Biochemist: A tryptophan sits on one helix of this site on the ribonuclease VapC, among aliphatic and charged side chains.

The target is: MYLLDTNIISELRKGGRADPGVTAFFATLAAEDIYLSVLTIGEIRRGLENIRNRGDREQAARLEAWLDMVVADYADRILGFDLDCAQLWGRLMSPSPQHPIDKQIAAIALIYDLTVVTRNTEDFKSTGVRCINPFSPPLVT

The starting minibinder is: MTLKEKYNEGFENSKDLAKRAGDKELVDIFDKKRAESDNGFDAMIAVVDEPIKDPKQKLFAMLLSIIFFLYVFDPNEQ

Predicted structure:
């Protein structure tokens, strides 16, 4: 079972122009084995509020109705950052406080026994979390 | 790029992910809703509103809608 980070989602949104390793990996996954963190929901809400703050209230309301459906119907696949995650995150942040958001994602994945899907596996190396980089290797001539 | 063009590109990108996953039934739903809609935004909402009976296919449609809306309304580009 897998936890997708934001850079995998950002690559997938390119569709046919996405990295062929990423799209091939995504095509092998069953949707019920894919998890997102509550941090992804926060990013969606930020985008929605940017639209609202620019004055496009009708589009913001339509997005909000959609987000309510996501939260209602996808809740079992959206993982929270609870007290156990916070305690583990604190351990991961010492002595090296670098990559704090990645270490929050790692804490969630460790608590729920998930593999992190990311381009930046080096950023997770100190955490002991299982990682996979589905991106194609650089072309070698 | 216009916002409408971005809606249409995002919808096609999410449909392509369903196609690559081999979910022909979901691709047919995407095509039907696109033909019934003026743009990719309305089409994506219509796909999510479809009363999909298979819970695994519903999860997949919801995931594809998340990818679509993060494309269209990228918080990091705003």
């Amino acid at each position: 079972m897998y936890l997708l980070d934001t850079n995998i989602i950002s690559e997938l949104r390119k569709g046919g122009r996405a990295d062929p390793g990423v799209t091939a990996f995504f095509a092998t996954l069953a949707a019920e084995d894919i998890y997102l963190s509550v941090l992804t929901i926060g990013e969606i809400r930020r985008g929605l509020e940017n639209i609202r703050n620019r004055g496009d209230r009708e589009q913001a309301a339509r997005l909000e109705a959609w987000l309510d459906m996501v939260v209602a119907d996808y809740a079992d696949r959206i993982l929270g950052f609870d007290l156990d995650c916070a305690q583990l995150w604190g351990r991961l942040m010492s002595p090296s406080p670098q990559h704090p958001i990645d270490k929050q994602i790692a804490a969630i994945a460790l608590i729920y026994d998930l593999t992190v899907v990311t381009r930046n596996t080096e950023d997770f190396k100190s955490t002991g979390v299982r990682c996979i980089n589905p991106f194609s290797p650089p072309l070698v001539t | 790029m216009t916002l409408k063009e971005k809606y249409n590109e995002g919808f096609e990108n999410s449909k392509d992910l369903a196609k690559r996953a081999g979910d022909k039934e979901l691709v047919d739903i995407f095509d039907k809703k696109r033909a019934e809609s003026d743009n990719g935004f309305d089409a994506m909402i219509a796909v999510v509103d479809e009363p999909i009976k298979d819970p695994k296919q519903k999860l997949f449609a919801m995931l594809l809608s998340i990818i679509f809306f993060l494309y269209v309304f990228d918080p990091n580009e705003q």

How are the designs compared?

Structural biologist: Structures and outcomes alike are computed rather than measured, with each swap's effect inferred from a predicted interface. Each design is compared with the parent sequence, the best so far, and replaces it only by coming out ahead.

Biochemist: In the binder, Ser65 hydrogen-bonds to that tryptophan, target Trp66. What does S65A do?

Structural biologist: Predicted affinity is about the same. Alanine touches target Val70 instead, so the hydrogen bond seems dispensable.

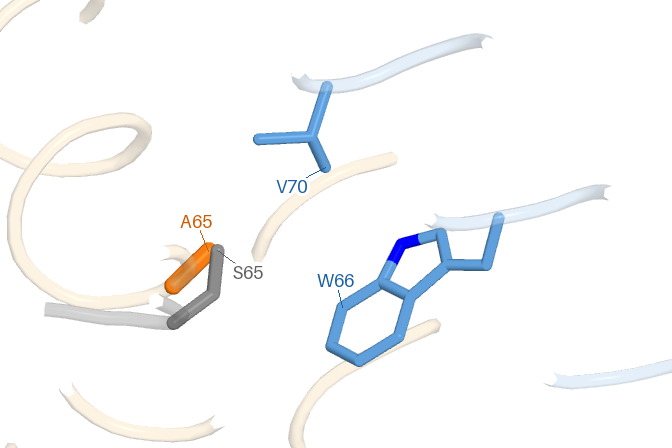
S65A is shown with target Trp66 and Val70, the old side chain in gray, the new in orange and target residues in blue. Each close-up shows one of several predicted models, with close polar atoms joined by dashes; the text counts only contacts that most of the models share.

Biochemist: What about L63A+S65I? Binder Leu63 lies against target Phe26, Ile34 and Tyr74, and Ser65 against the tryptophan.

Structural biologist: The calculation disfavors it. The binder's placement is too uncertain to read contacts from. Losing leucine's hydrophobic bulk may matter, but neither swap is isolated.

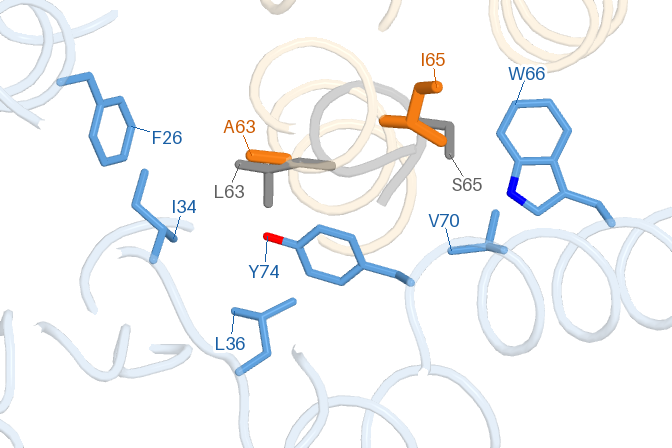
L63A+S65I is shown with target Phe26, Ile34, Trp66 and Tyr74.

Biochemist: And Y7K+P75A? Binder Tyr7 hydrogen-bonds to target Gln59, while loop residue Pro75 meets target Glu43 and Arg46.

Structural biologist: The prediction is essentially level. Lysine only grazes target Gln59, and alanine target Asn50, suggesting the old contacts contribute little.

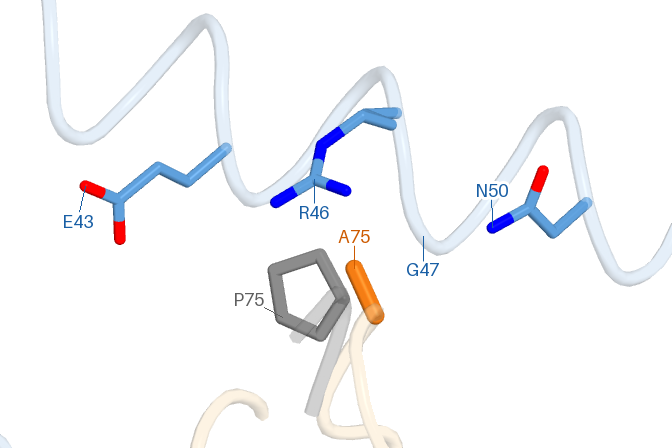
P75A is shown with target Glu43, Arg46 and Asn50.

Biochemist: D49S+S65R changes binder Asp49, which brushes target Met69, and the serine beside target Trp66. How does it fare?

Structural biologist: Predicted binding is weaker. Ser49 finds no steady partner, while Arg65 reaches target Trp66, Val70 and Tyr74 and forms a salt bridge with target Asp73. Binder Val48, Met62 and Ile66 lose contacts, so arginine may crowd its neighbors, though either swap could be responsible.

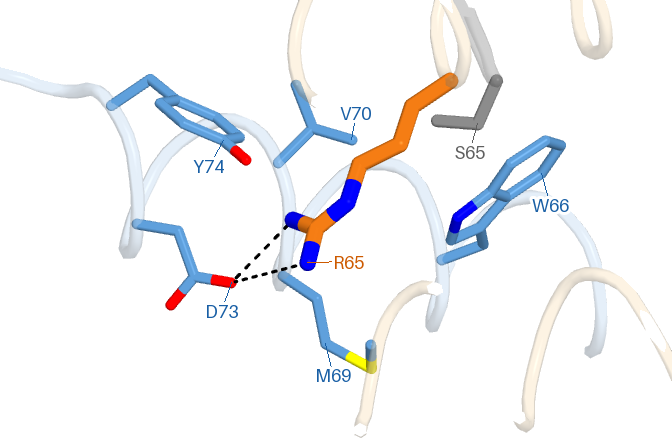
S65R is shown with target Trp66, Val70, Asp73 and Tyr74.

Biochemist: Binder Leu70 touches target Ile44, and its backbone hydrogen-bonds to target Arg13. What happens with L70D?

Structural biologist: Predicted affinity increases, and Asp70 enters the parent sequence. It keeps the backbone bond, touches target Ile9 and adds a salt bridge to Arg13. Pairing a carboxylate with that positive charge probably explains the gain.

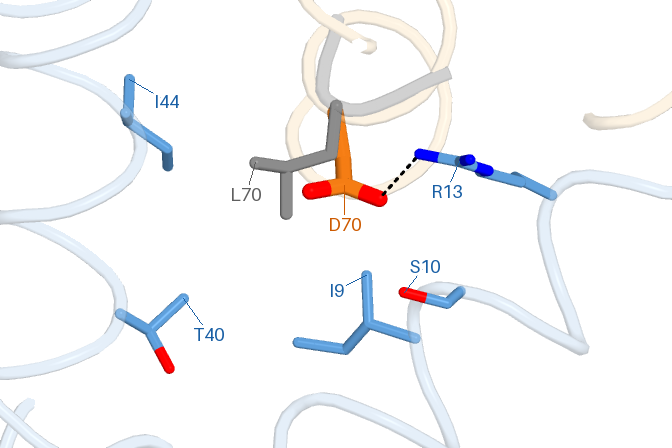
L70D is shown with target Ile9, Arg13 and Ile44.

Biochemist: Next door, binder Phe69 rests on target Leu63 and Trp66. What about F69L?

Structural biologist: The modelled interaction gets much stronger, so Leu69 is carried forward. It contacts target Trp66 and Leu67. Elsewhere, binder Leu3 and Tyr7 settle against target Gln59, although some other contacts disappear. The smaller, more flexible side chain may let the helices seat together better.

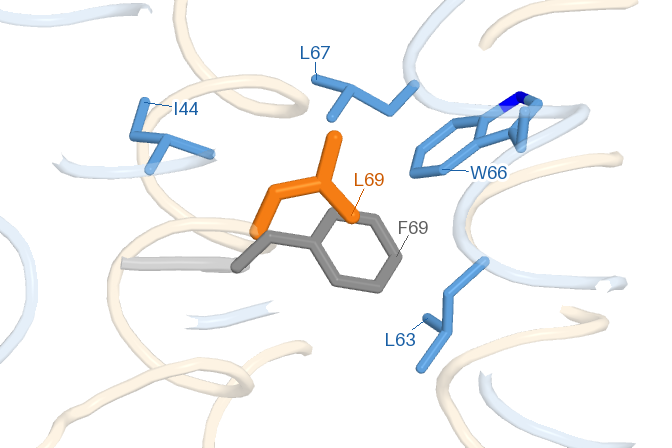
F69L is shown with target Leu63, Trp66 and Leu67.

Biochemist: Binder Ile45 also leans on target Trp66. How does I45F compare?

Structural biologist: It comes out behind in the prediction. The ring keeps Trp66 and adds target Met69, but binder Tyr7, Arg20 and Met62 lose contacts. Extra bulk here may shift the whole binder.

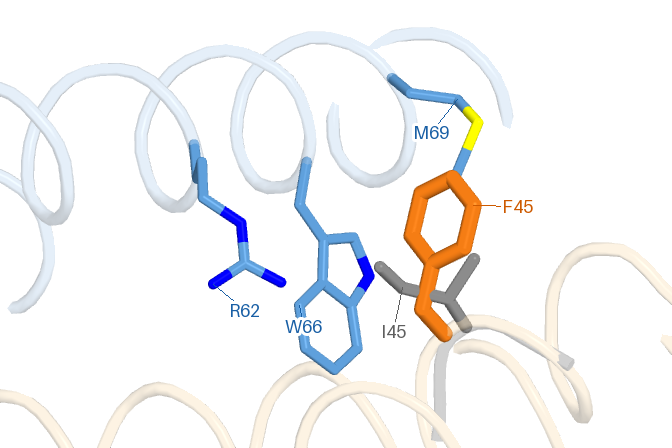
I45F is shown with target Arg62, Trp66 and Met69.

Biochemist: And L69I, at the binder leucine touching target Trp66 and Leu67?

Structural biologist: Predicted affinity decreases. Isoleucine keeps both partners and adds target Val70, so local contacts don't explain it. With leucine ahead of both phenylalanine and isoleucine, shape probably matters, and branching beside the backbone may fit poorly.

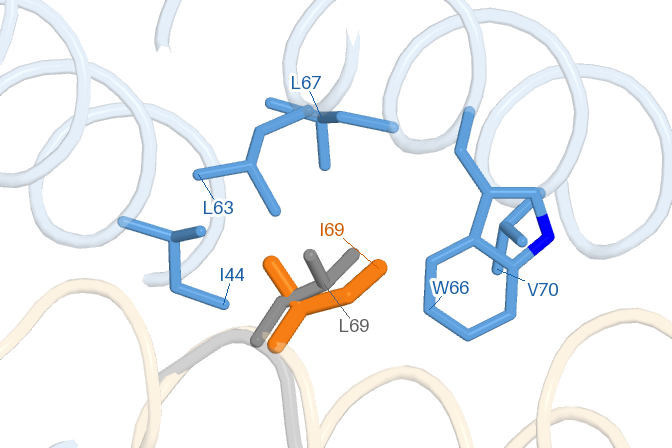
L69I is shown with target Trp66, Leu67 and Val70.

Biochemist: The binder's terminal Gln78 just brushes target Arg54. What does Q78D do?

Structural biologist: The calculation shows no clear preference. Aspartate makes no lasting contact, perhaps because the tail is too mobile to hold a salt bridge.

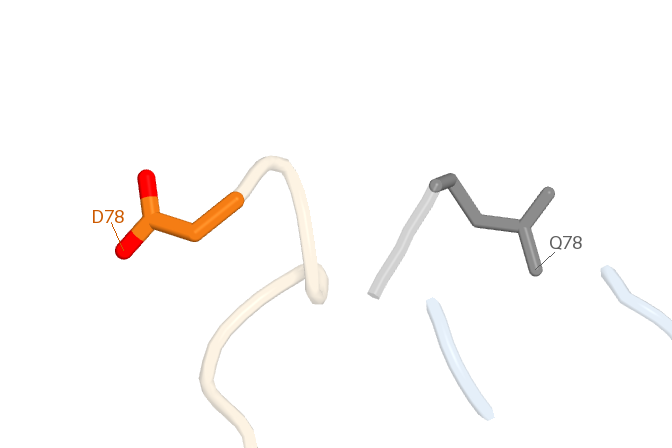
Q78D is shown with the old binder laid onto the new pose and no target residue near enough to draw.

Biochemist: Binder Tyr71 lies against target Arg13. What about Y71F?

Structural biologist: Predicted binding holds steady. Phenylalanine meets the same arginine, so the hydroxyl appears unnecessary.

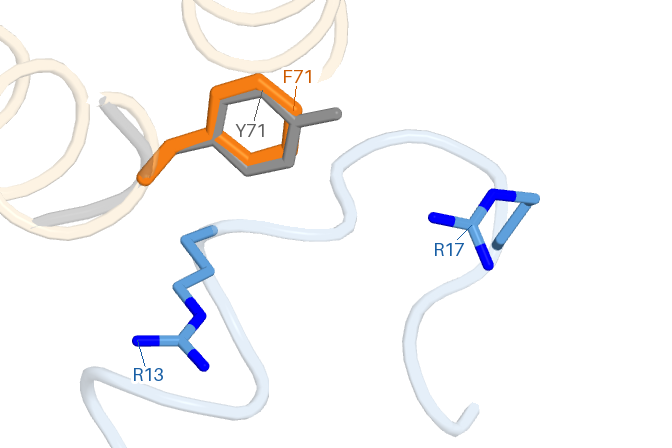
Y71F is shown with target Arg13 and Arg17.

Biochemist: Binder Phe41 covers target Arg62, Leu63 and Trp66. What follows from F41S?

Structural biologist: The modelled interaction gets weaker. Serine hardly reaches target Leu63 and Trp66, and binder Val48 and Ser65 lose touch with the tryptophan. A small polar group probably leaves this hydrophobic patch poorly covered.

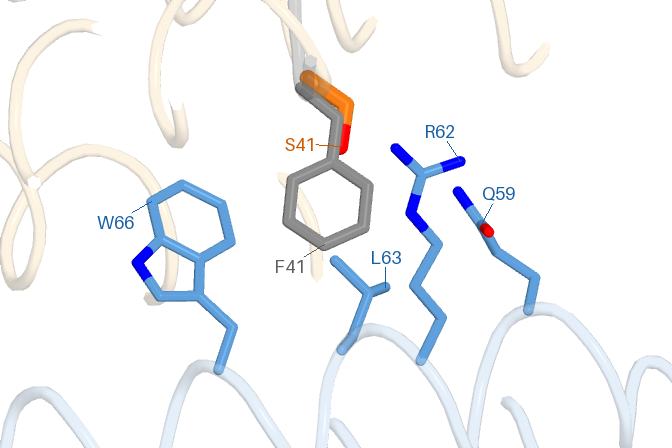
F41S is shown with target Arg62, Leu63 and Trp66.

Biochemist: And R20I+M62L? Binder Arg20 touches target Thr23, and binder Met62 meets target Val70, Asp73 and Tyr74.

Structural biologist: This design is favored by the calculation, and both swaps join the parent sequence. The new residues keep the same partners, while binder Asp16 nestles against target Gly15 and Gly16. Less flexible side chains may cost less to order on binding, but neither swap can be credited alone.

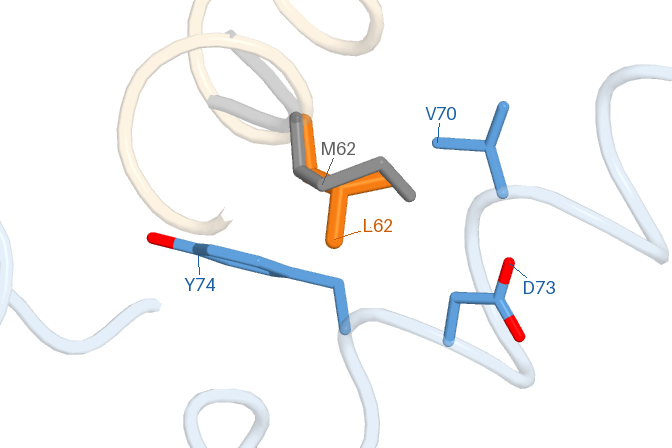
M62L is shown with target Val70, Asp73 and Tyr74.

Biochemist: F41L+F73L replaces two binder rings: Phe41, on target Arg62, Leu63 and Trp66, and Phe73, on target Ile44, Gly47, Leu48, Ile51 and Leu63. What is the result?

Structural biologist: Predicted affinity is roughly unchanged. Leu41 retains its predecessor's partners, while Leu73 keeps only target Gly47 and Leu48. Set beside the serine result, this suggests position 41 needs hydrophobic bulk but not necessarily a ring.

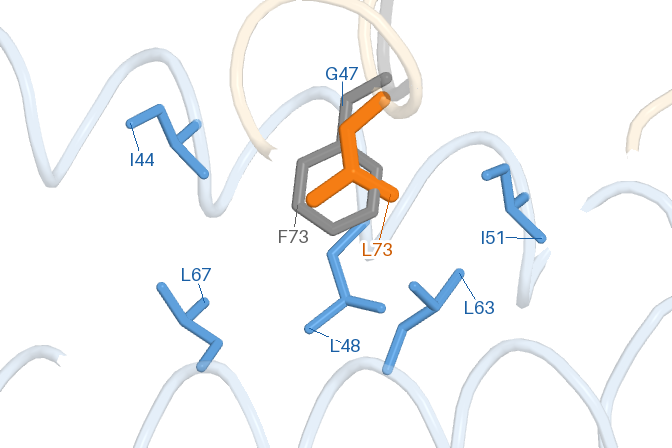
F73L is shown with target Ile44, Gly47, Leu48 and Ile51.

Biochemist: Binder Val48 touches target Trp66. How does V48L do?

Structural biologist: It about ties with the parent sequence in the prediction. Leucine touches the same tryptophan, so the extra carbon seems to fit without adding anything.

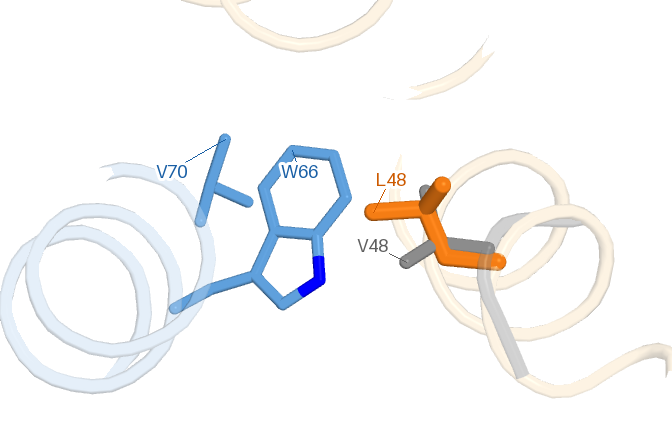
V48L is shown with target Trp66 and Val70.

Biochemist: What about D70P+Q78N? Binder Asp70 bonds to target Arg13 and touches target Ile9 and Ile44, while binder Gln78 now has no steady partner.

Structural biologist: Predicted binding weakens. Proline keeps only Ile44, losing both the salt bridge and the backbone hydrogen bond, and Asn78 remains unengaged. Proline, uncharged and awkward in helices, is the likelier cause, although the pair doesn't prove it.

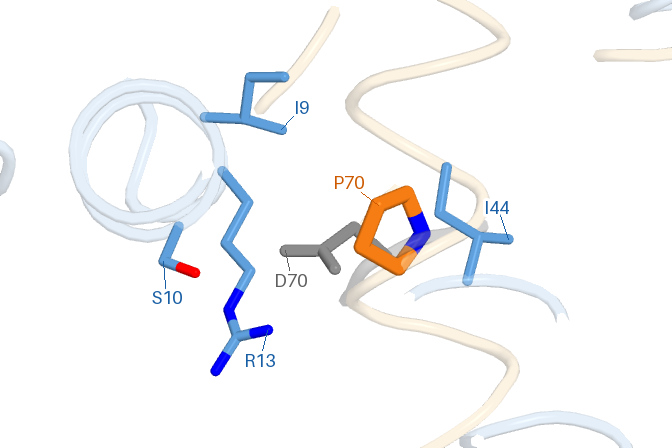
D70P is shown with target Ile9, Arg13 and Ile44.

Biochemist: And F73L alone, where the binder's ring spans target Ile44, Gly47, Leu48, Ile51 and Leu63?

Structural biologist: The modelled interaction is about as strong as before. Leucine holds on to target Gly47, Leu48 and Ile51, which apparently suffices.

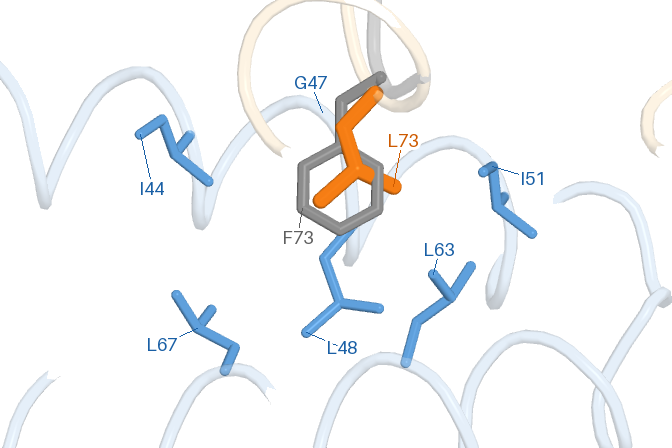
F73L is shown with target Gly47, Leu48, Ile51 and Leu63.

Biochemist: Which design ranks highest overall?

Structural biologist: The one carrying R20I+M62L+F69L+L70D. It comes out far ahead of the start in the prediction, with a confidently modelled interface.

Its sequence is: MTLKEKYNEGFENSKDLAKIAGDKELVDIFDKKRAESDNGFDAMIAVVDEPIKDPKQKLFALLLSIIFLDYVFDPNEQ

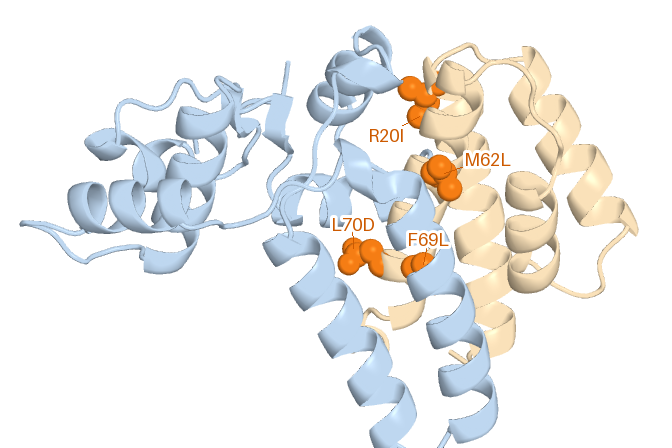
The whole final complex is shown with the target pale blue, the binder pale orange and side chains differing from the start as orange spheres.

Biochemist: So what does this target want from a binder?

Structural biologist: The predictions favor a largely hydrophobic fourth helix carrying the interface, with acidic residues beside target Arg13. Binder Leu69 is the clearest preference, fitting against target Trp66 and Leu67. Binder Asp70 pairs with Arg13, as does binder Asp74. Leucines at binder positions 59, 62 and 63, together with Ile66, cover the surface around target Tyr74.

From the binder's third helix, position 41 favors a substantial hydrophobic side chain, phenylalanine or leucine, and position 45 favors isoleucine over phenylalanine. On its first helix, Asn13 and Asp16 hydrogen-bond to the target backbone, and Ile20 is favored in company with Leu62. Binder positions 48, 71 and 73 accept conservative swaps, and the tail seems to matter little.

The calculations disfavor phenylalanine or isoleucine at 69 and serine at 41. Proline at 70, alanine at 63 and bulky residues at 65 also look unfavorable, though that evidence comes only from paired swaps.